The target is a bacterial co-chaperone DjlA N-terminal domain-containing protein.

Target sequence: MRIRTAIMTLFNVIALADGKVTEDEEKMIFDVLSTQFHISEQNLHSEFEKNLKQIQDNAPEMIKEAVFVLREECSAEEVKDVINLLKDLSLTDNNLDRREMMIIEMLEQLLATS

Starting minibinder sequence: MEERVEELLKRLEKLMKKSSKPKQKIVKKWMRRAKKDSDEGDPNFIFIALILMVLMLEDNEEED

The predicted pose of the binder on its target:
């Protein structure tokens, strides 16, 4: 549960930096999370909305927690899988990819410290 | 949002004074990229970038 929440947080943070989430991006992340954590999309949708509100209320704490959870509870290989997931989401078609890629690169460096 | 950005900038400045030179260089490079990419004043991007910069410097107590 903590790892799923951390991934949701990073996804929502990247979406907030760009100001939008496409339907394709949302479907991709929901498919991955529902498969890996065996959770229905209805429950996952509710968790995403709650997570987004928590980020809007206190983004610094939410981001700090997400980074520490992933560093503490994931292997280097699992961290690489999370970063690749986030990169796949940023490869959707728009001109604002540079901002999302910068955020993802910063997260990659933060998560690479062991 | 702009008020929280100002608080983060003040905190970042204080942390930079305490940080090692290699970490200062990393954060300065990130600051230049963030400024270049958001010249139109995108407050969400700048806010998030500043949070990550602060976290990089706060997280360095155990790492050289």
């Amino acid at each position: 549960m903590r790892i799923r929440t951390a991934i949701m947080t990073l996804f929502n943070v990247i979406a907030l930096a760009d100001g939008k989430v496409t339907e394709d991006e949302e479907k991709m992340i929901f498919d991955v999370l529902s498969t890996q954590f065996h959770i229905s999309e209805q429950n996952l949708h509710s968790e995403f909305e709650k997570n987004l509100k928590q980020i809007q209320d206190n983004a610094p704490e939410m981001i700090k927690e997400a980074v520490f959870v992933l560093r503490e509870e994931c292997s280097a290989e699992e961290v690489k899988d999370v970063i690749n997931l986030l990169k796949d989401l940023s490869l959707t078609d728009n001109n604002l990819d540079r901002r999302e890629m910068m955020i993802i690169e910063m997260l990659e460096q933060l998560l690479a410290t062991s | 949002m702009e008020e929280r950005v100002e608080e983060l900038l003040k905190r970042l400045e204080k942390l930079m004074k305490k940080s090692s030179k290699p970490k200062q260089k990393i954060v300065k490079k990130w600051m230049r990229r963030a400024k270049k990419d958001s010249d139109e004043g995108d407050p969400n991007f700048i806010f998030i970038a500043l949070i990550l910069m602060v976290l990089m410097l706060e997280d360095n107590e155990e790492e050289d």

All structures and binding outcomes here are computed predictions, with no affinity measurements behind them.

The first design applies F45M+A49E+M53A+E58G to the starting binder, and predicted binding is much weaker. No reliable pose emerges, so any explanation rests on the starting contacts. Binder F45 lies against target R99, M102 and I103, and binder M53 against M106. The edits remove the ring, shorten the methionine and put a charge near the target's nonpolar I103 and M106, while glycine may loosen helix 3. The starting binder remains the baseline.

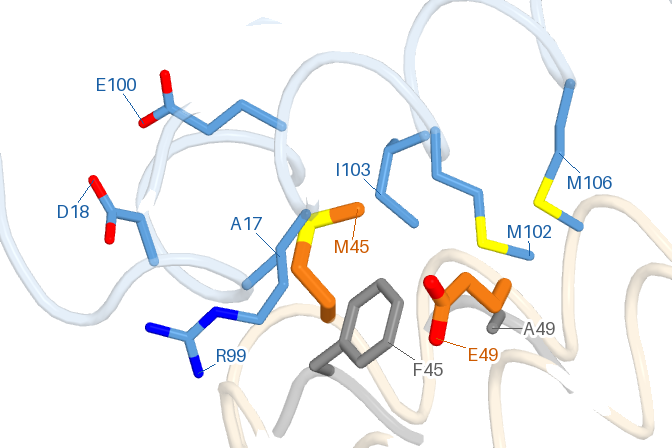
F45M and A49E overlaid on the earlier pose near target R99, M102, I103 and M106, with old side chains gray, new ones orange and target residues blue. Only one of the repeated predictions is pictured each time, with dashes for its possible hydrogen bonds; the description keeps to bonds found in a majority of the models.

F45Y+I51V+E58D also makes predicted binding much weaker, again without a dependable pose. Tyrosine adds a hydroxyl that may be hard to accommodate by target M102 and I103. Valine shortens a side chain that rests on target A59, P60 and I63, and aspartate favors helices less than glutamate. Their effects cannot be separated, and none is kept.

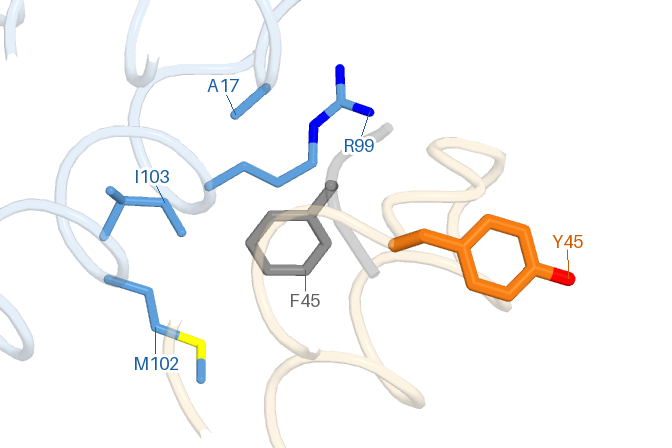
F45Y overlaid on the earlier pose, beside target A17, R99, M102 and I103.

With A34M+D37Y, both in helix 2, predicted binding is stronger. Binder D37 only grazes the target, whereas Y37 lies against R98 and M102, plausibly covering their nonpolar parts with its ring. M34, despite its size, touches target M102 less than alanine does. Binder W30 shifts its packing from target Q109 to E105, and binder M56 gains M106. This design becomes the baseline.

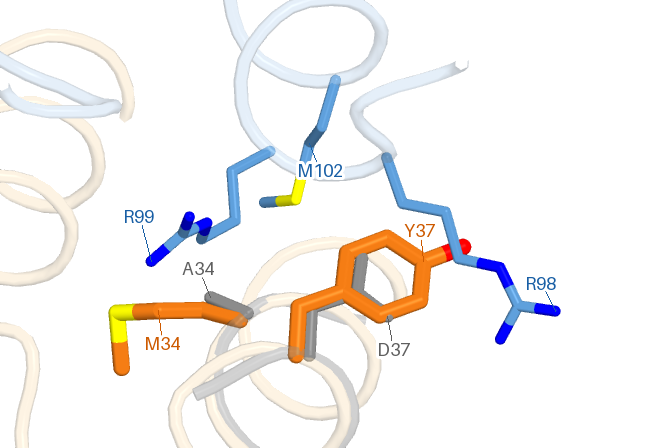
D37Y and A34M with target R98, R99 and M102.

Y37D+F47Y leaves predicted binding about the same. The restored aspartate gives up target M102 but forms a salt bridge with R98, and binder M34 now meets M102, which may compensate. In helix 3, Y47 keeps target A59 but loses P60. The baseline stays as it is.

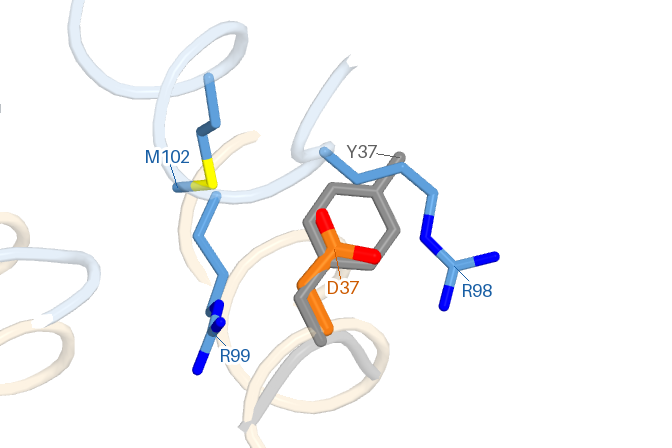
Y37D with target R98, R99 and M102.

Predicted binding is weaker with R33Y+I51F. Tyrosine still reaches target M102 but cannot reproduce binder R33's salt bridge to E105. The bulkier F51 trades target A59 for K64 while keeping P60 and I63. Binder W30 also loses M102 and E105, packing against Q109 instead of hydrogen bonding to it. Either the lost charge pair or the altered fit could be responsible, and both edits are dropped.

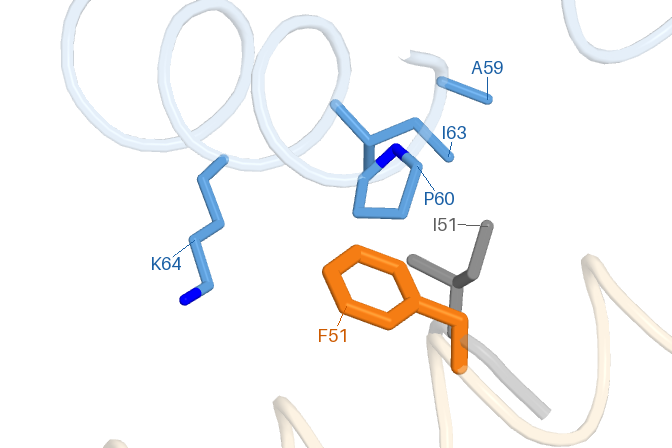
I51F among target A59, P60, I63 and K64.

F45L+I51D likewise gives weaker predicted binding. L45 preserves the phenylalanine's contacts and adds target A17. D51 retains only P60, losing A59 and I63, and a carboxylate on this nonpolar patch seems the likelier cost. Binder F47 also loses target A59, and W30 loses M102 and E105. Neither edit is retained.

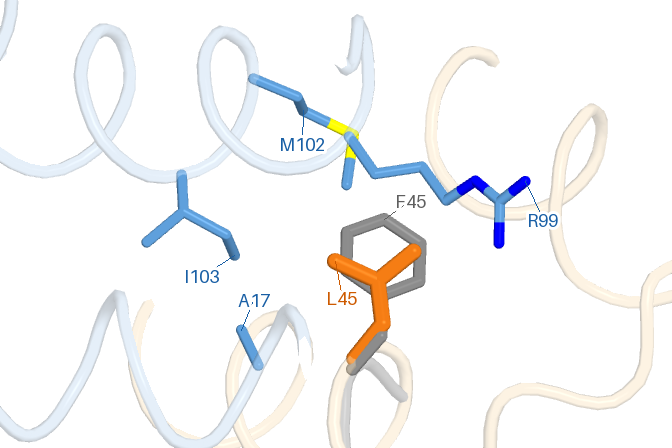
F45L beside target A17, R99, M102 and I103.

The next design, K23M+I26Q+N44W, has stronger predicted binding. In helix 3, binder N44 hardly reaches target L16, but the broad tryptophan ring covers both L16 and Q56. In helix 2, Q26 hydrogen bonds to target Q109, which isoleucine's side chain cannot do, while binder W30 loses its own bond to that residue. Position 23 has no lasting target contact either way. The added packing is a plausible source of the gain, and all three edits enter the baseline.

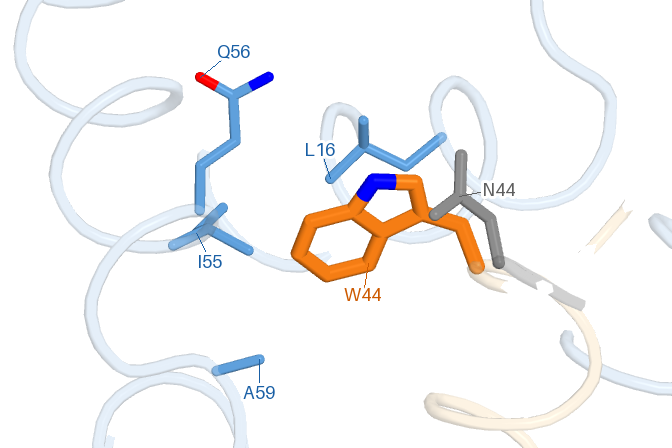
N44W with target L16, I55, Q56 and A59.

K29R+K36R+Y37L+E63N makes predicted binding stronger again. Of these binder positions, only 37 contacts the target consistently. Leucine keeps R98 and M102 and adds R99, and binder M34 settles against M102. A compact nonpolar side chain may fit well along the arginines' hydrocarbon stems, although the other edits could contribute indirectly. The whole set is carried forward.

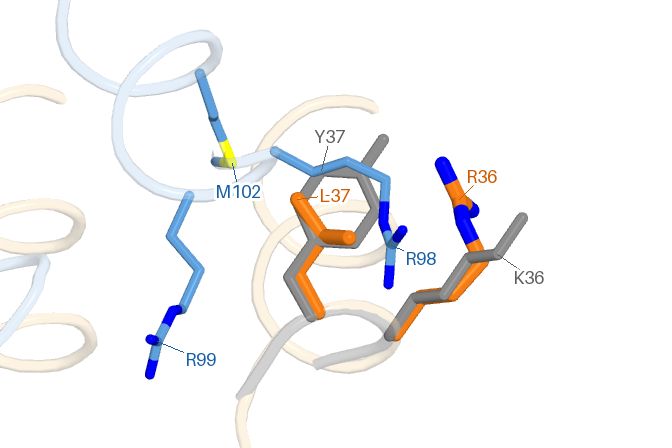
Y37L and K36R near target R98, R99 and M102.

For N60D+E61I, predicted binding is stronger. Both positions lie near the end of helix 3, and neither holds a steady contact with the target before or after. The contacts do not explain this gain. The design is the new baseline.

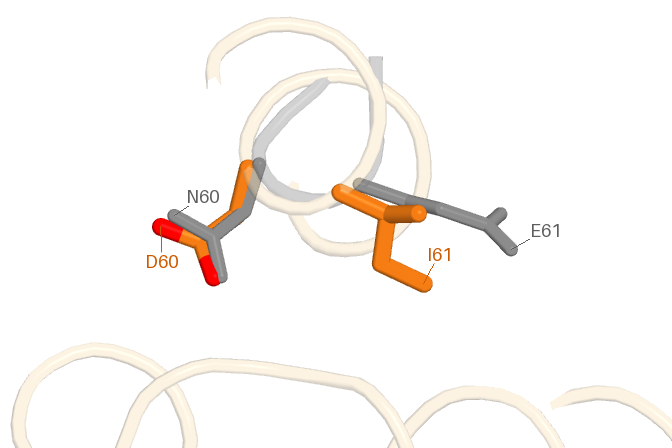
N60D and E61I, with no target residue close enough to draw.

Predicted binding is essentially unchanged by E3R+E40P+A49V+M56L. L56 meets the same target residues as methionine: M106, Q109 and L110. V49 packs against M102 and M106, which alanine only brushes, while R3 and P40 make no sustained contact. New hydrogen bonds join the binder's L37 backbone to R99 and its D59 to T113. These may be offset by binder L52 losing L110, M53 losing M106 and E58 losing its salt bridge to K64. The edits are not adopted.

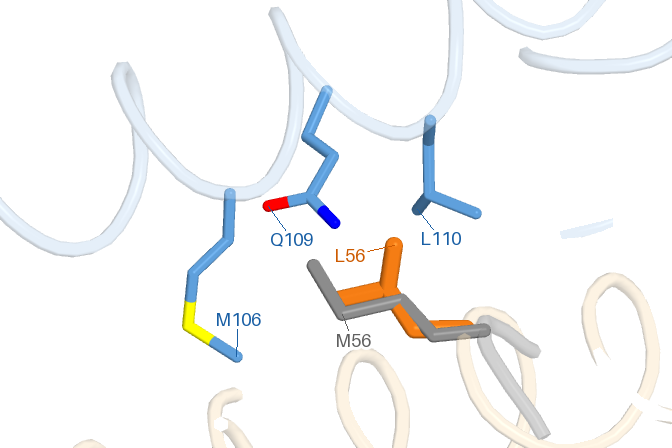
M56L against target M106, Q109 and L110.

M53Y+D59N, both in helix 3, makes predicted binding much weaker. Y53 keeps target M106 and adds M102, but neutral N59 loses the aspartate's salt bridge with target R71. The bridge from binder E58 to target K64 disappears too. Losing these charge pairs may outweigh the extra packing, though the tyrosine could also fit poorly. The baseline holds.

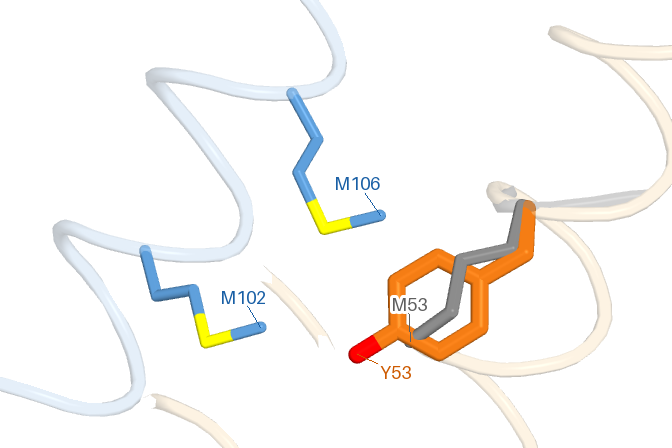
M53Y with target M102 and M106.

Enlarging helix 3 side chains with F45W+F47W+L55F yields weaker predicted binding. Both tryptophans keep their predecessors' contacts, and W45 adds a hydrogen bond to the target's R99 backbone. F55 extends beyond target K64 and L110 to V67 and F68. However, binder L37 loses M102 and binder I48 loses L16, suggesting that the bulk pushes neighbors out of place. These edits are set aside.

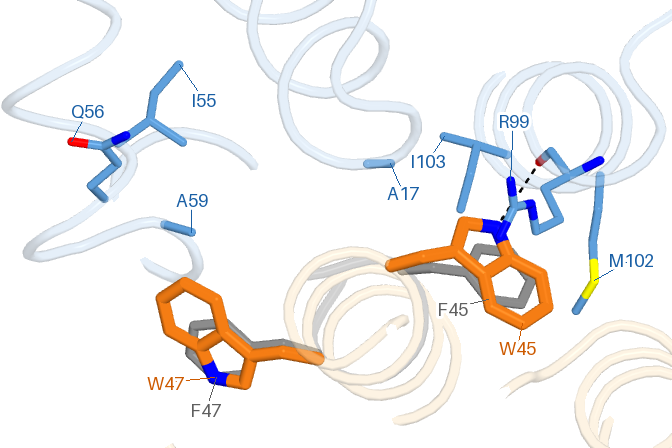
F45W and F47W near target A17, Q56, A59, R99, M102 and I103.

With D42L+M53S+D59Y, predicted binding is much weaker. The binder's loop residue D42 and helix 3 residue D59 form salt bridges to target R99 and R71, and both replacements remove the charge. The binder adopts a different pose: S53 sits by target P60, I63 and K64 rather than M106, L42 skims L16 and G19, and Y59 finds no steady partner. The aspartates may help set the orientation, though the loss of methionine could matter too. The baseline is unchanged.

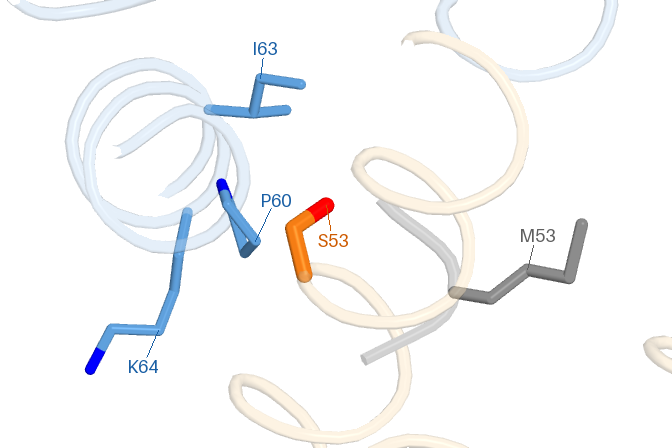
M53S by target P60, I63 and K64, with the old binder overlaid on the new pose.

W30V+R33N+L52F results in weaker predicted binding. V30 keeps target M102 and M106 but no longer reaches E105. N33 loses the salt bridge to E105 and scarcely touches M102. F52 adds target I63 to the leucine's contacts, yet binder L37, M53 and M56 lose M102, M106 and Q109, respectively. A looser helix 2 and crowding at position 52 are both possible causes, and nothing is carried forward.

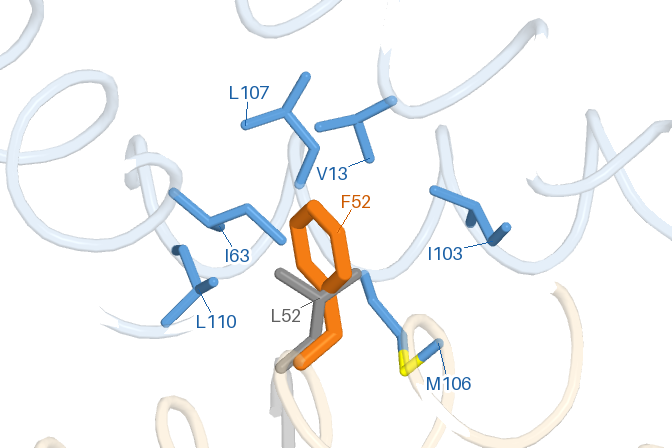
L52F among target V13, I63, I103, M106, L107 and L110.

Predicted binding is also weaker for L37K+A49V+L52N+M56S. Binder L52 sits among target I103, M106, L107 and L110, whereas polar N52 keeps only M106. S56 loses M106 and Q109 and barely reaches L110. K37 gives up M102 but hydrogen bonds to the target's D97 backbone and, through its own backbone, to R99. V49 again meets M102 and M106. These gains apparently cannot replace the lost hydrophobic packing, and the baseline stays.

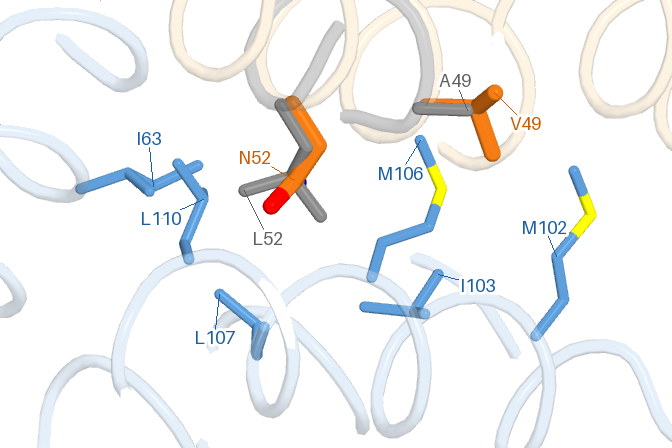
L52N and A49V with target I63, M102, I103, M106, L107 and L110.

L52R+L55M leaves predicted binding much weaker, with no trustworthy pose. In the baseline pose, arginine would bury a charge among target I103, M106, L107 and L110. That seems more disruptive than swapping leucine for methionine beside target K64 and L110, although neither edit is tested alone. Both are discarded.

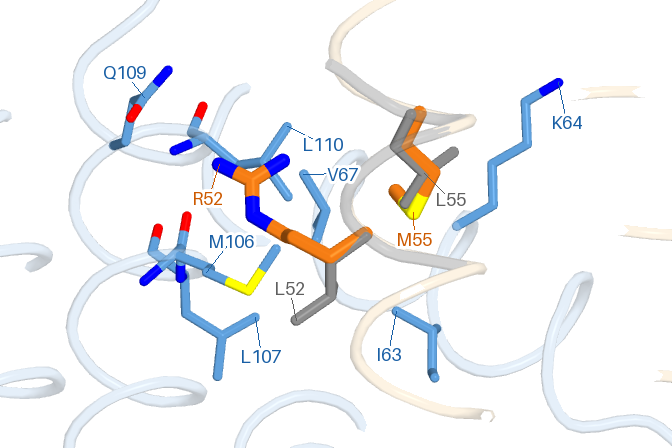
L52R and L55M overlaid on the earlier pose, near target K64, M106, L107 and L110.

The best design overall is the baseline reached with N60D+E61I. It carries K23M+I26Q+K29R+A34M+K36R+D37L+N44W+N60D+E61I+E63N relative to the start, and has much stronger predicted binding and a confidently modelled interface.

Final sequence: MEERVEELLKRLEKLMKKSSKPMQKQVKRWMRRMKRLSDEGDPWFIFIALILMVLMLEDDIEND

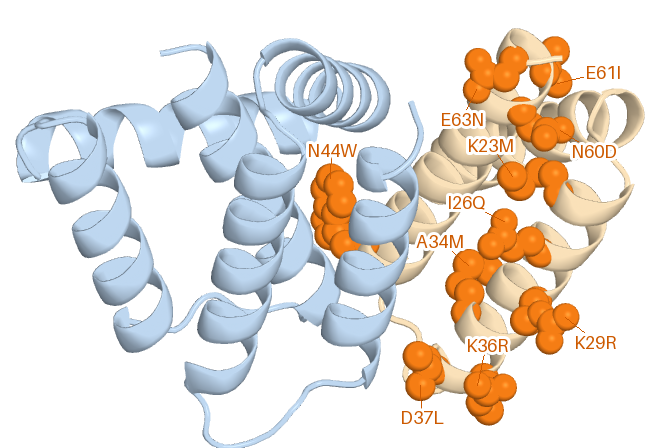
The final complex, with the target pale blue, the binder pale orange and side chains that differ from the start as orange spheres.

The predictions favor a hydrophobic face on binder helix 3. F45 and I48 cover the target's A17 and I103 region, F47 and I51 rest on A59 and P60, and L52, M53, L55 and M56 surround M106 and L110. Around this core, they favor a large aromatic at binder 44 for target L16 and Q56, a leucine at 37 for R98, R99 and M102, W30 over M102 and M106, and a hydrogen-bonding side chain at 26 for Q109.

The favored designs also keep complementary charges at the rim: binder R33 with target E105, D42 with R99, E58 with K64 and D59 with R71. The predictions disfavor designs that remove the charge at binder 33 or 59, put polar or charged residues at 51 or 52, or load the core with larger rings, even when these add contacts. Because the edits come in groups, these preferences are inferences rather than isolated effects.